Reading an antibody interface with phosphoribosylglycinamide formyltransferase

How does an antibody hold a surface where positive and negative charges lie among small greasy patches? Each polar group it covers gives up water and needs a partner in return. That is the problem at this site on phosphoribosylglycinamide formyltransferase from a Bacillota bacterium. All structures and outcomes here are computed, and none comes from an experiment.

Target sequence: MKKVAVLVSGGGSNLQALIDAVKAGEIPARISLVISNKPEVYALERAAQAGIPGVVIPTKNRSREEYSRQILDKLQSEEIDLVCLAGFTRILAPLIPQAYPERILNVHPSLLPAFGGEGMYGLRVHQAVLESGTKFTGATVHLVTAETDRGPIVCQDIVKINDDDTPETLARRVLEIEHRIYPQALKILAEGRLKIKGFRTWCQEYYK

Starting antibody Fv: VH: EVQLVQSGAEVKKPGASVKVSCKASGYDFTDHAMYWVRQAPGQGLEWIGEIYPNNGSTNFNEKFKSRATLTVDTSTSTAYLELSSLRSEDTAVYYCARGRLLKYWGQGTLVTVSS VL: DIQMTQSPSSLSASVGDRVTITCKASQNVYGVFAWFQQKPGKAPKGLIYSSDKLLSGVPSRFSGSGSGTDFTLTISSLQPEDFATYYCQQYVNYSWTFGQGTKVEIK

The predicted pose of the binder on its target:
């Protein structure tokens, strides 16, 4: 069974969505490790309640290369096959995507490539979306690569913006989409069905 | 404790196929990938491929992809390597090993290919 | 494929000697790198993973170092049970390759 590590920095609602889908038998993988860069975050409590080992690898007072090396060492000692970033707020050094090519997923609360980039996280994304006047937003699950600012998109889905939306109400509806498409993306990756050409991806039927 | 017990030595003619078994015990067979590695006489180690017993998914060294088949029987906790179209350079000891760090190894199976 | 080249191919040493074996990868392997020991007639045994981490139960006289393309296994004080052949390995993403081996023989 493929082993999944989930990297977190906070509440871990996407971690919980992945845990629930695995427990329901929807994903042919096991979440065997949760890594947080901060102590005492709720995501570690979610891991403990699910019987999943949780560890803290602090990023404070360490260079990006130092904490990325420690994360990589832990991933390898736990024999991790796949990695999910779920509200992990630090940039990983290239050595991790280079050791896990096409094996790292991230979720972003917009229709990438729109509303991504520096400073685009949390409510800031939804505020920018509303201020732009666009009628649709959504969430994107994509591969993390060493050689680009963005990787190929695996799953993406839309949310229609209501006339009375605030950043907070929009965020709540987008988060519901994230919780649905992130397990879908992990399932595709765990089943070995993902085909990649450049930035394009598609699902392939199981070879038999 | 974790044990991997392989099938006995085989002698084959060129062009034949061989099927090597690896019976696992001491752990939940579906929880860990099984790896196959070979070693020709007096030579180093060569990775053949891996299989995930829970769903049968595989990855191969490209050198072997057209001739190697990896399967599992979860009811007997047994992994299988089948290598077809054998040549004399396929003479080697074939090992199964558990886990990405190759921590647990079978005892090896000598396959001799001779005309 | 990533080629792994060990040096030397063999060496003779005495009990108590410090032994150093090197391995060069044809391209950066990002520290996704291991060392194995093999005695005649036996399966290989893992020693080092992630370039410098000891596997459980491996004596502390074994150490690994290096990064990028250049890696070293050191045995600080050779013991009788350490006469064996040693292999390096890169295990980046399903493209695993091993070095050709270094035989450590009694002098």
């Amino acid at each position: 069974m493929k082993k999944v590590a989930v990297l977190v920095s906070g509440g871990g609602s996407n971690l919980q969505a992945l845990i629930d889908a695995v427990k329901a038998g929807e994903i042919p993988a096991r979440i065997s490790l949760v890594i947080s860069n901060k102590p005492e975050v709720y995501a570690l409590e979610r891991a403990a309640q699910a019987g999943i080992p949780g560890v803290v690898i602090p990023t404070k007072n360490r260079s990006r290369e130092e904490y990325s090396r420690q994360i990589l060492d832990k991933l390898q000692s736990e024999e991790i096959d796949l990695v999910c970033l779920a509200g992990f707020t630090r940039i990983l050094a290239p050595l991790i995507p280079q050791a896990y090519p096409e094996r790292i997923l991230n979720v972003h609360p917009s229709l990438l490539p729109a509303f991504g980039g520096e400073g685009m996280y949390g409510l800031r994304v939804h505020q920018a979306v509303l201020e732009s006047g666009t009628k649709f937003t959504g969430a994107t699950v994509h591969l993390v690569t060493a050689e680009t600012d963005r990787g190929p998109i695996v799953c993406q889905d839309i949310v229609k913006i209501n006339d009375d939306d605030t950043p907070e109400t929009l965020a709540r509806r987008v988060l519901e989409i994230e919780h649905r498409i992130y397990p879908q993306a992990l399932k595709i990756l765990a089943e070995g069905r993902l085909k990649i050409k450049g930035f394009r991806t598609w699902c392939q039927e199981y070879y038999k | 404790e974790v044990q991997l017990v392989q099938s006995g030595a085989e002698v084959k003619k060129p062009g034949a196929s061989v099927k090597v078994s690896c019976k696992a015990s001491g752990y939940d067979f579906t929880d860990h990938a099984m790896y196959w590695v070979r070693q020709a006489p007096g030579q180093g180690l060569e990775w053949i491929g891996e299989i995930y017993p829970n769903n049968g998914s595989t990855n191969f060294n490209e050198k072997f992809k057209s001739r190697a088949t990896l399967t599992v029987d979860t009811s007997t906790s047994t992994a299988y390597l089948e290598l077809s179209s054998l040549r004399s350079e396929d003479t080697a000891v074939y090992y199964c090993a558990r886990g990405r760090l190759l921590k647990y190894w079978g005892q090896g199976t000598l396959v001799t290919v001779s005309s | 494929d990533i080629q792994m080249t060990q040096s030397p191919s063999s060496l003779s040493a005495s009990v108590g000697d410090r032994v150093t074996i090197t391995c060069k990868a044809s391209q950066n392997v990002y520290g996704v790198f291991a060392w194995f020991q093999q005695k005649p007639g036996k399966a290989p045994k893992g020693l080092i993973y992630s370039s410098d981490k000891l596997l459980s139960g491996v004596p502390s006289r074994f150490s690994g170092s290096g990064s990028g393309t250049d890696f070293t296994l050191t045995i600080s004080s050779l013991q009788p049970e350490d006469f064996a052949t040693y292999y390096c390995q890169q295990y980046v993403n399903y493209s695993w390759t091993f070095g050709q081996g270094t035989k450590v023989e009694i002098k």

H: and L: mark the binder's heavy and light chains, and residues without a prefix belong to the target. Numbering runs sequentially along each chain. The heavy chain mainly meets loops around Met1, Arg30 and Glu79, while the light chain mainly meets helices bearing Arg69 to Ser77 and Leu95 to Ala99. Each step makes a mutation in the running best and is judged against it.

If you try L:p.Tyr49Gln, what outcome for binding would you anticipate? Prediction: a decline. The framework residue L:Tyr49 rests against Ser77. With glutamine, the complex cannot be placed reliably, so the new contacts are unknown. A flexible amide may be a poor substitute for a broad, rigid ring. The starting design remains the running best.

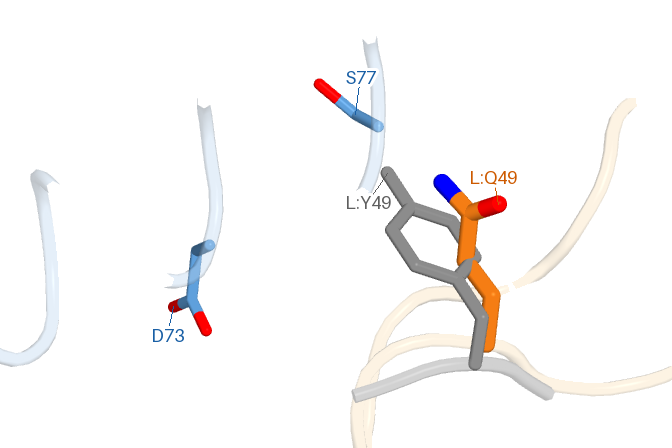
L:p.Tyr49Gln laid onto the earlier design's pose near Asp73 and Ser77, with the old side chain gray, the new one orange and target residues blue. These views use one predicted model apiece and draw its polar contacts as dashes; a bond that most other predictions lack is treated as absent in the text.

Does H:p.Asp31Glu improve binding to the target? Prediction: yes. In CDR-H1, H:Asp31 forms a salt bridge with Arg30. Glutamate keeps the bridge and also lies against the arginine. Its extra methylene probably adds contact surface while preserving the charge pair. This variant becomes the running best.

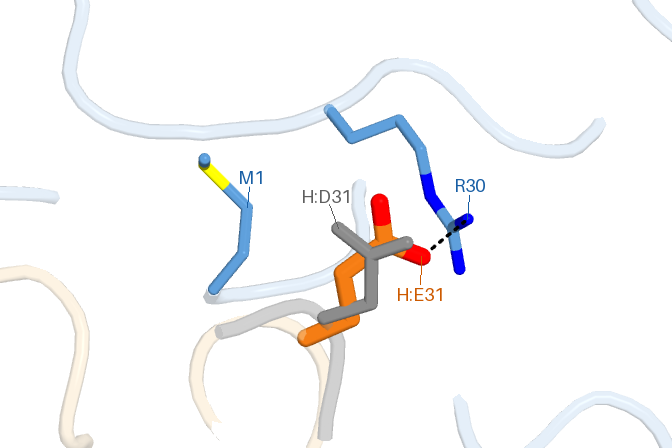
H:p.Asp31Glu with Met1 and Arg30.

Pick the right word for the binding of H:p.Ser57Glu: stronger or weaker? Prediction: much weaker. H:Ser57, in CDR-H2, only grazes Lys2 and Glu191, and the variant yields no trustworthy arrangement. Glutamate could in principle pair with the lysine, but repulsion from Glu191 or simple crowding may outweigh that. Serine stays.

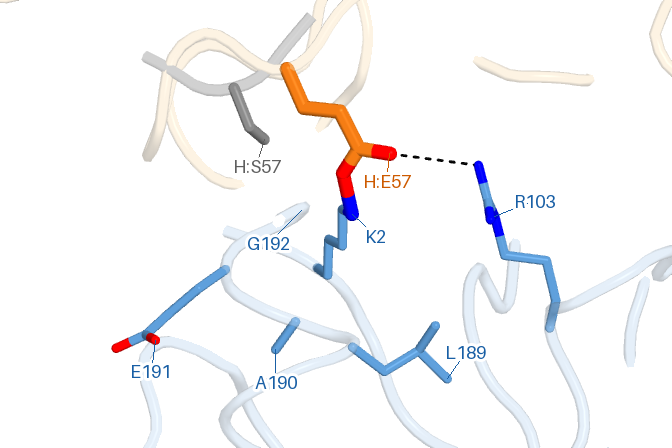
H:p.Ser57Glu with nearby target residues, including Lys2, Arg103 and Glu191.

Does H:p.His32Gln make the association less stable? Prediction: no, stability is about the same. H:His32, in CDR-H1, brushes Met1 and Lys3. Glutamine does likewise and just reaches Glu79, while H:Asn55 gains a hydrogen bond to the Ala190 backbone. Exchanging one lightly engaged polar group for another seems to matter little, and the running best is unchanged.

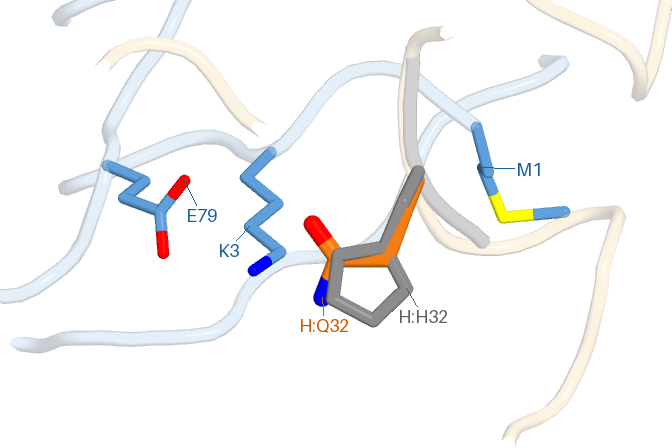
H:p.His32Gln with Met1, Lys3 and Glu79.

What would you expect of binding after L:p.Tyr30Val? Prediction: a large improvement. In the running best, L:Tyr30 of CDR-L1 leans on Leu95 and Gln98. Valine keeps those contacts, adds Ala99 and makes a backbone hydrogen bond to Arg69. A compact nonpolar side chain plausibly lets the loop settle closer to this helical patch. The mutation is carried forward.

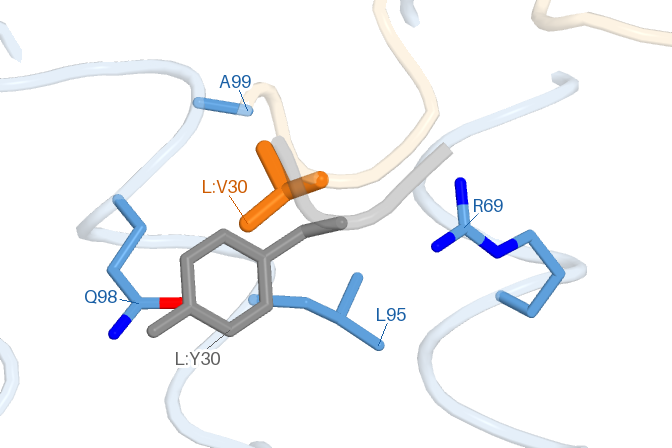
L:p.Tyr30Val with Arg69, Leu95, Gln98 and Ala99.

Does H:p.Leu101Gln improve binding? Prediction: no, it makes binding worse. H:Leu101, in CDR-H3, presses against Glu79 and hydrogen-bonds to it through the backbone. Glutamine keeps the touch but loses the bond, and L:Tyr91 stops nestling against Gln76. A new salt bridge from H:Arg100 to Asp81 evidently does not compensate. Leucine, which may help seat both chains, is retained.

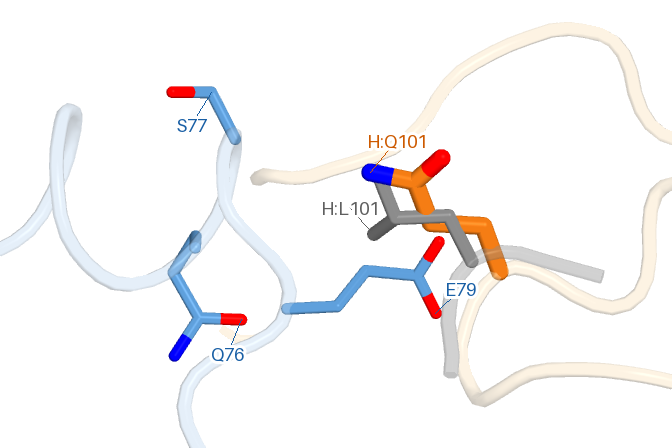
H:p.Leu101Gln with Gln76, Ser77 and Glu79.

Is binding stronger or weaker with H:p.Tyr52Gln? Prediction: weaker. H:Tyr52, in CDR-H2, lies against Lys2 and Asp81 and hydrogen-bonds to the aspartate. Glutamine still meets Lys2 but bonds to the Met1 backbone instead, and L:Tyr49 picks up contact with Gln76. Losing Asp81 is the likely cost, since tyrosine offers it both a ring surface and a hydroxyl. The mutation is dropped.

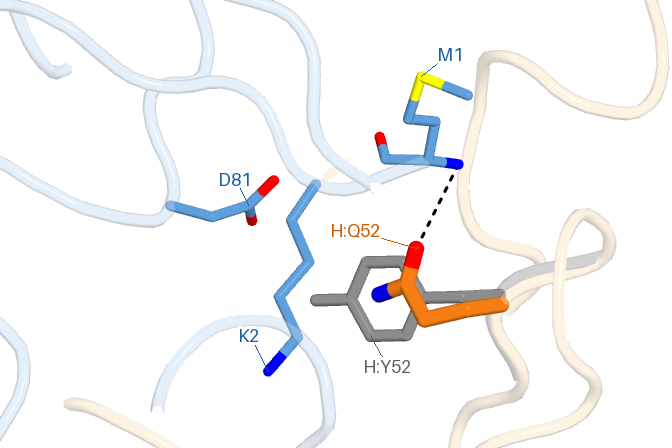
H:p.Tyr52Gln with Met1, Lys2 and Asp81.

Does L:p.Tyr91Trp destabilize the association? Prediction: yes, it becomes far less stable. L:Tyr91, in CDR-L3, both touches and hydrogen-bonds to Gln76, whereas tryptophan finds no lasting partner on the target. L:Val30 also loses Gln98, Ala99 and its bond to Arg69, although Arg69 gains a backbone bond from L:Ser50 and a salt bridge from L:Asp52. The larger ring appears to shift the light chain out of register. Tyrosine stays.

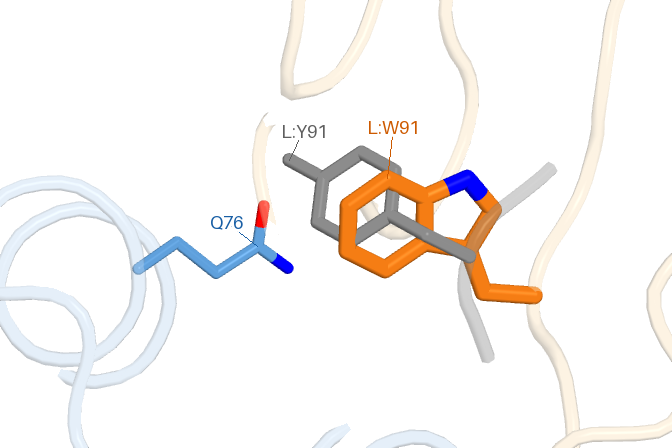
L:p.Tyr91Trp with Gln76.

If you try H:p.Arg100Glu, what do you anticipate for binding? Prediction: a steep decline. H:Arg100, in CDR-H3, lies along Glu79 and Tyr100, bonds to Glu79 through its own backbone and hydrogen-bonds to the backbone of Ile80. The variant's position on the target is too uncertain to read. Glutamate cannot donate side-chain hydrogen bonds as arginine does, and it would probably be repelled by Glu79 and Asp81. The running best stands.

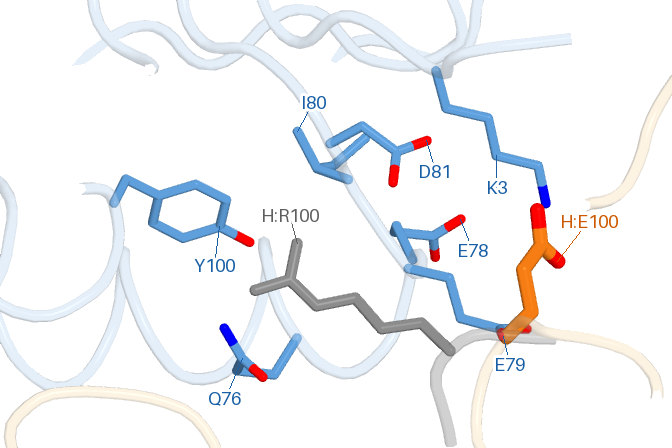
H:p.Arg100Glu laid onto the earlier design's pose, with target residues including Glu79, Ile80, Asp81 and Tyr100.

Does H:p.Leu101Val improve binding? Prediction: no, it makes binding much worse. Leucine's close contact and backbone bond with Glu79 dwindle to a glancing touch with valine, and L:Tyr91 loses both its bond and its contact with Gln76. Valine is too short, perhaps, and glutamine too polar, which suggests that this position needs leucine's reach and nonpolar shape together. Leucine stays.

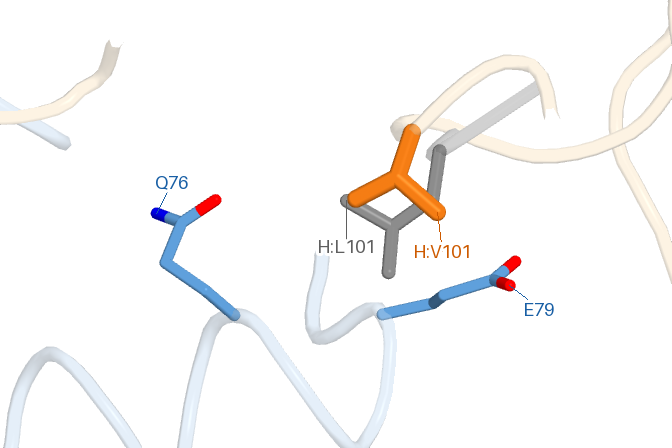
H:p.Leu101Val with Gln76 and Glu79.

Which word fits the binding of L:p.Tyr49Phe: stronger or weaker? Prediction: neither, about equal. Phenylalanine keeps the tyrosine's contact with Ser77 and adds Gln76. Set beside the glutamine variant, this suggests that the ring matters at this framework position and the hydroxyl is dispensable. With no clear gain, the running best keeps tyrosine.

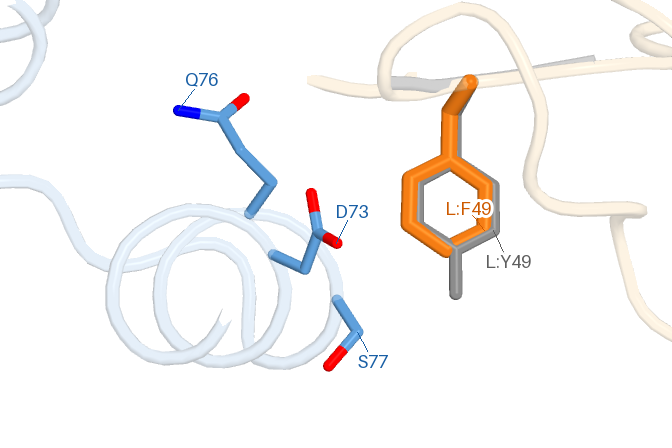
L:p.Tyr49Phe with Asp73, Gln76 and Ser77.

Does H:p.Asn54Thr make the association less stable? Prediction: yes, far less stable. H:Asn54, in CDR-H2, sits against Met1 and hydrogen-bonds to its backbone, and threonine does the same. The contacts do not explain this result. A branched side chain might strain the loop, but that is conjecture. Asparagine is retained.

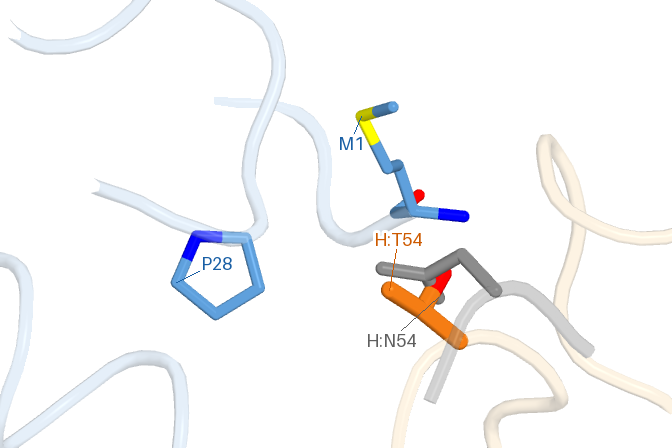
H:p.Asn54Thr with Met1 and Pro28.

What outcome for binding would you expect from L:p.Gly31Tyr? Prediction: an improvement. L:Gly31, in CDR-L1, scarcely reaches Arg69, while tyrosine lies against both Arg69 and Leu72. L:Ser50 gains a hydrogen bond to Gln76 and a backbone bond to Arg69 as L:Val30 loses its own, and H:Arg100 comes near the like-charged Arg103. Covering the leucine and the long arginine side chain with a ring probably outweighs these drawbacks. This variant becomes the running best.

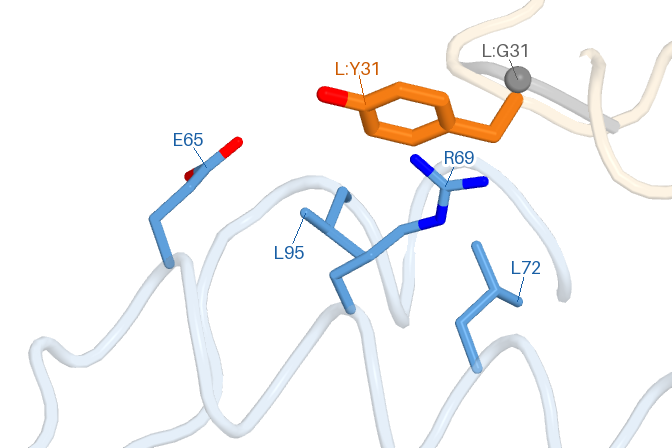
L:p.Gly31Tyr with Glu65, Arg69, Leu72 and Leu95.

Does H:p.His32Tyr improve binding? Prediction: no, it makes binding worse. Histidine here skims Met1, Lys3 and Glu79. Tyrosine makes firmer contact with Lys3, but H:Leu101 loses its backbone bond to Glu79 and L:Ser50 its bond to Gln76. Since glutamine was tolerated, the bulkier ring may be nudging other loops out of place. Histidine stays.

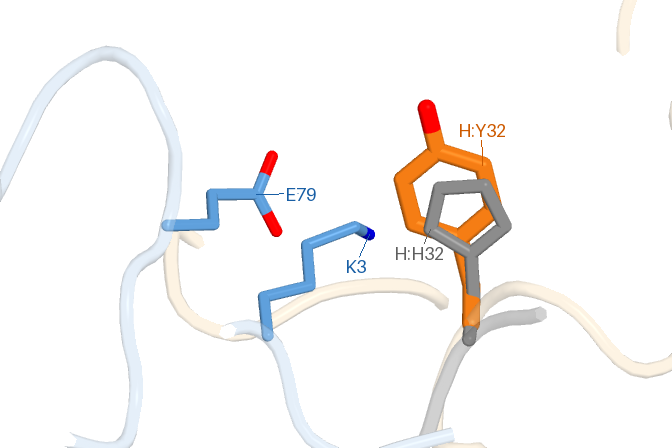
H:p.His32Tyr with Lys3 and Glu79.

Stronger or weaker: how does binding change with L:p.Asp52Glu? Prediction: weaker. At this CDR-L2 position, both aspartate and glutamate form a salt bridge with Arg69, and the variant even relieves a like-charge approach between L:Lys53 and Arg69. The contacts therefore leave the decline unexplained. The longer, more flexible acid may cost more to hold in place. Aspartate is kept.

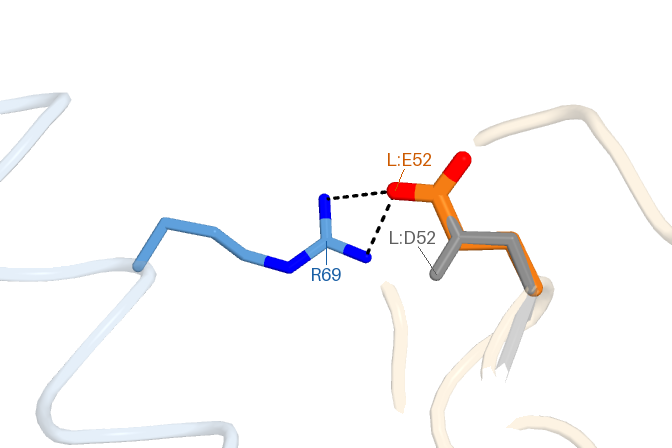
L:p.Asp52Glu with Arg69.

The overall best design carries H:p.Asp31Glu + L:p.Tyr30Val + L:p.Gly31Tyr. Its predicted binding is far better than that of the start, and its interface is modelled with confidence.

Final antibody Fv: VH: EVQLVQSGAEVKKPGASVKVSCKASGYDFTEHAMYWVRQAPGQGLEWIGEIYPNNGSTNFNEKFKSRATLTVDTSTSTAYLELSSLRSEDTAVYYCARGRLLKYWGQGTLVTVSS VL: DIQMTQSPSSLSASVGDRVTITCKASQNVVYVFAWFQQKPGKAPKGLIYSSDKLLSGVPSRFSGSGSGTDFTLTISSLQPEDFATYYCQQYVNYSWTFGQGTKVEIK

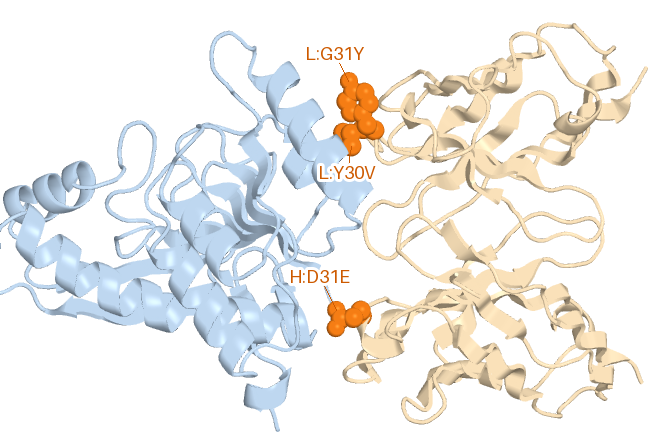
The whole final complex, with the target pale blue, the binder pale orange and side chains that differ from the start as orange spheres.

What, then, does this target want? On the heavy chain, the predictions favor H:Arg100 and H:Leu101 against the Glu79 loop, H:Tyr52 reaching Asp81, and H:Asn54 beside Met1. On the light chain, they favor a compact nonpolar L:Val30 against Leu95, Gln98 and Ala99, a ring at L:31 over Arg69 and Leu72, tyrosine or phenylalanine at L:49 beside Ser77, and L:Tyr91 bonded to Gln76. The target's arginines suit acids of a particular length: glutamate at H:31 for Arg30, and aspartate at L:52 for Arg69.

The predictions disfavor acids at H:57 and H:100, larger rings at H:32 and L:91, glutamine in place of the rings at H:52 and L:49, threonine at H:54, and a shorter or polar residue at H:101. Above all, they favor added contact that leaves the hold on Gln76 and Glu79 intact.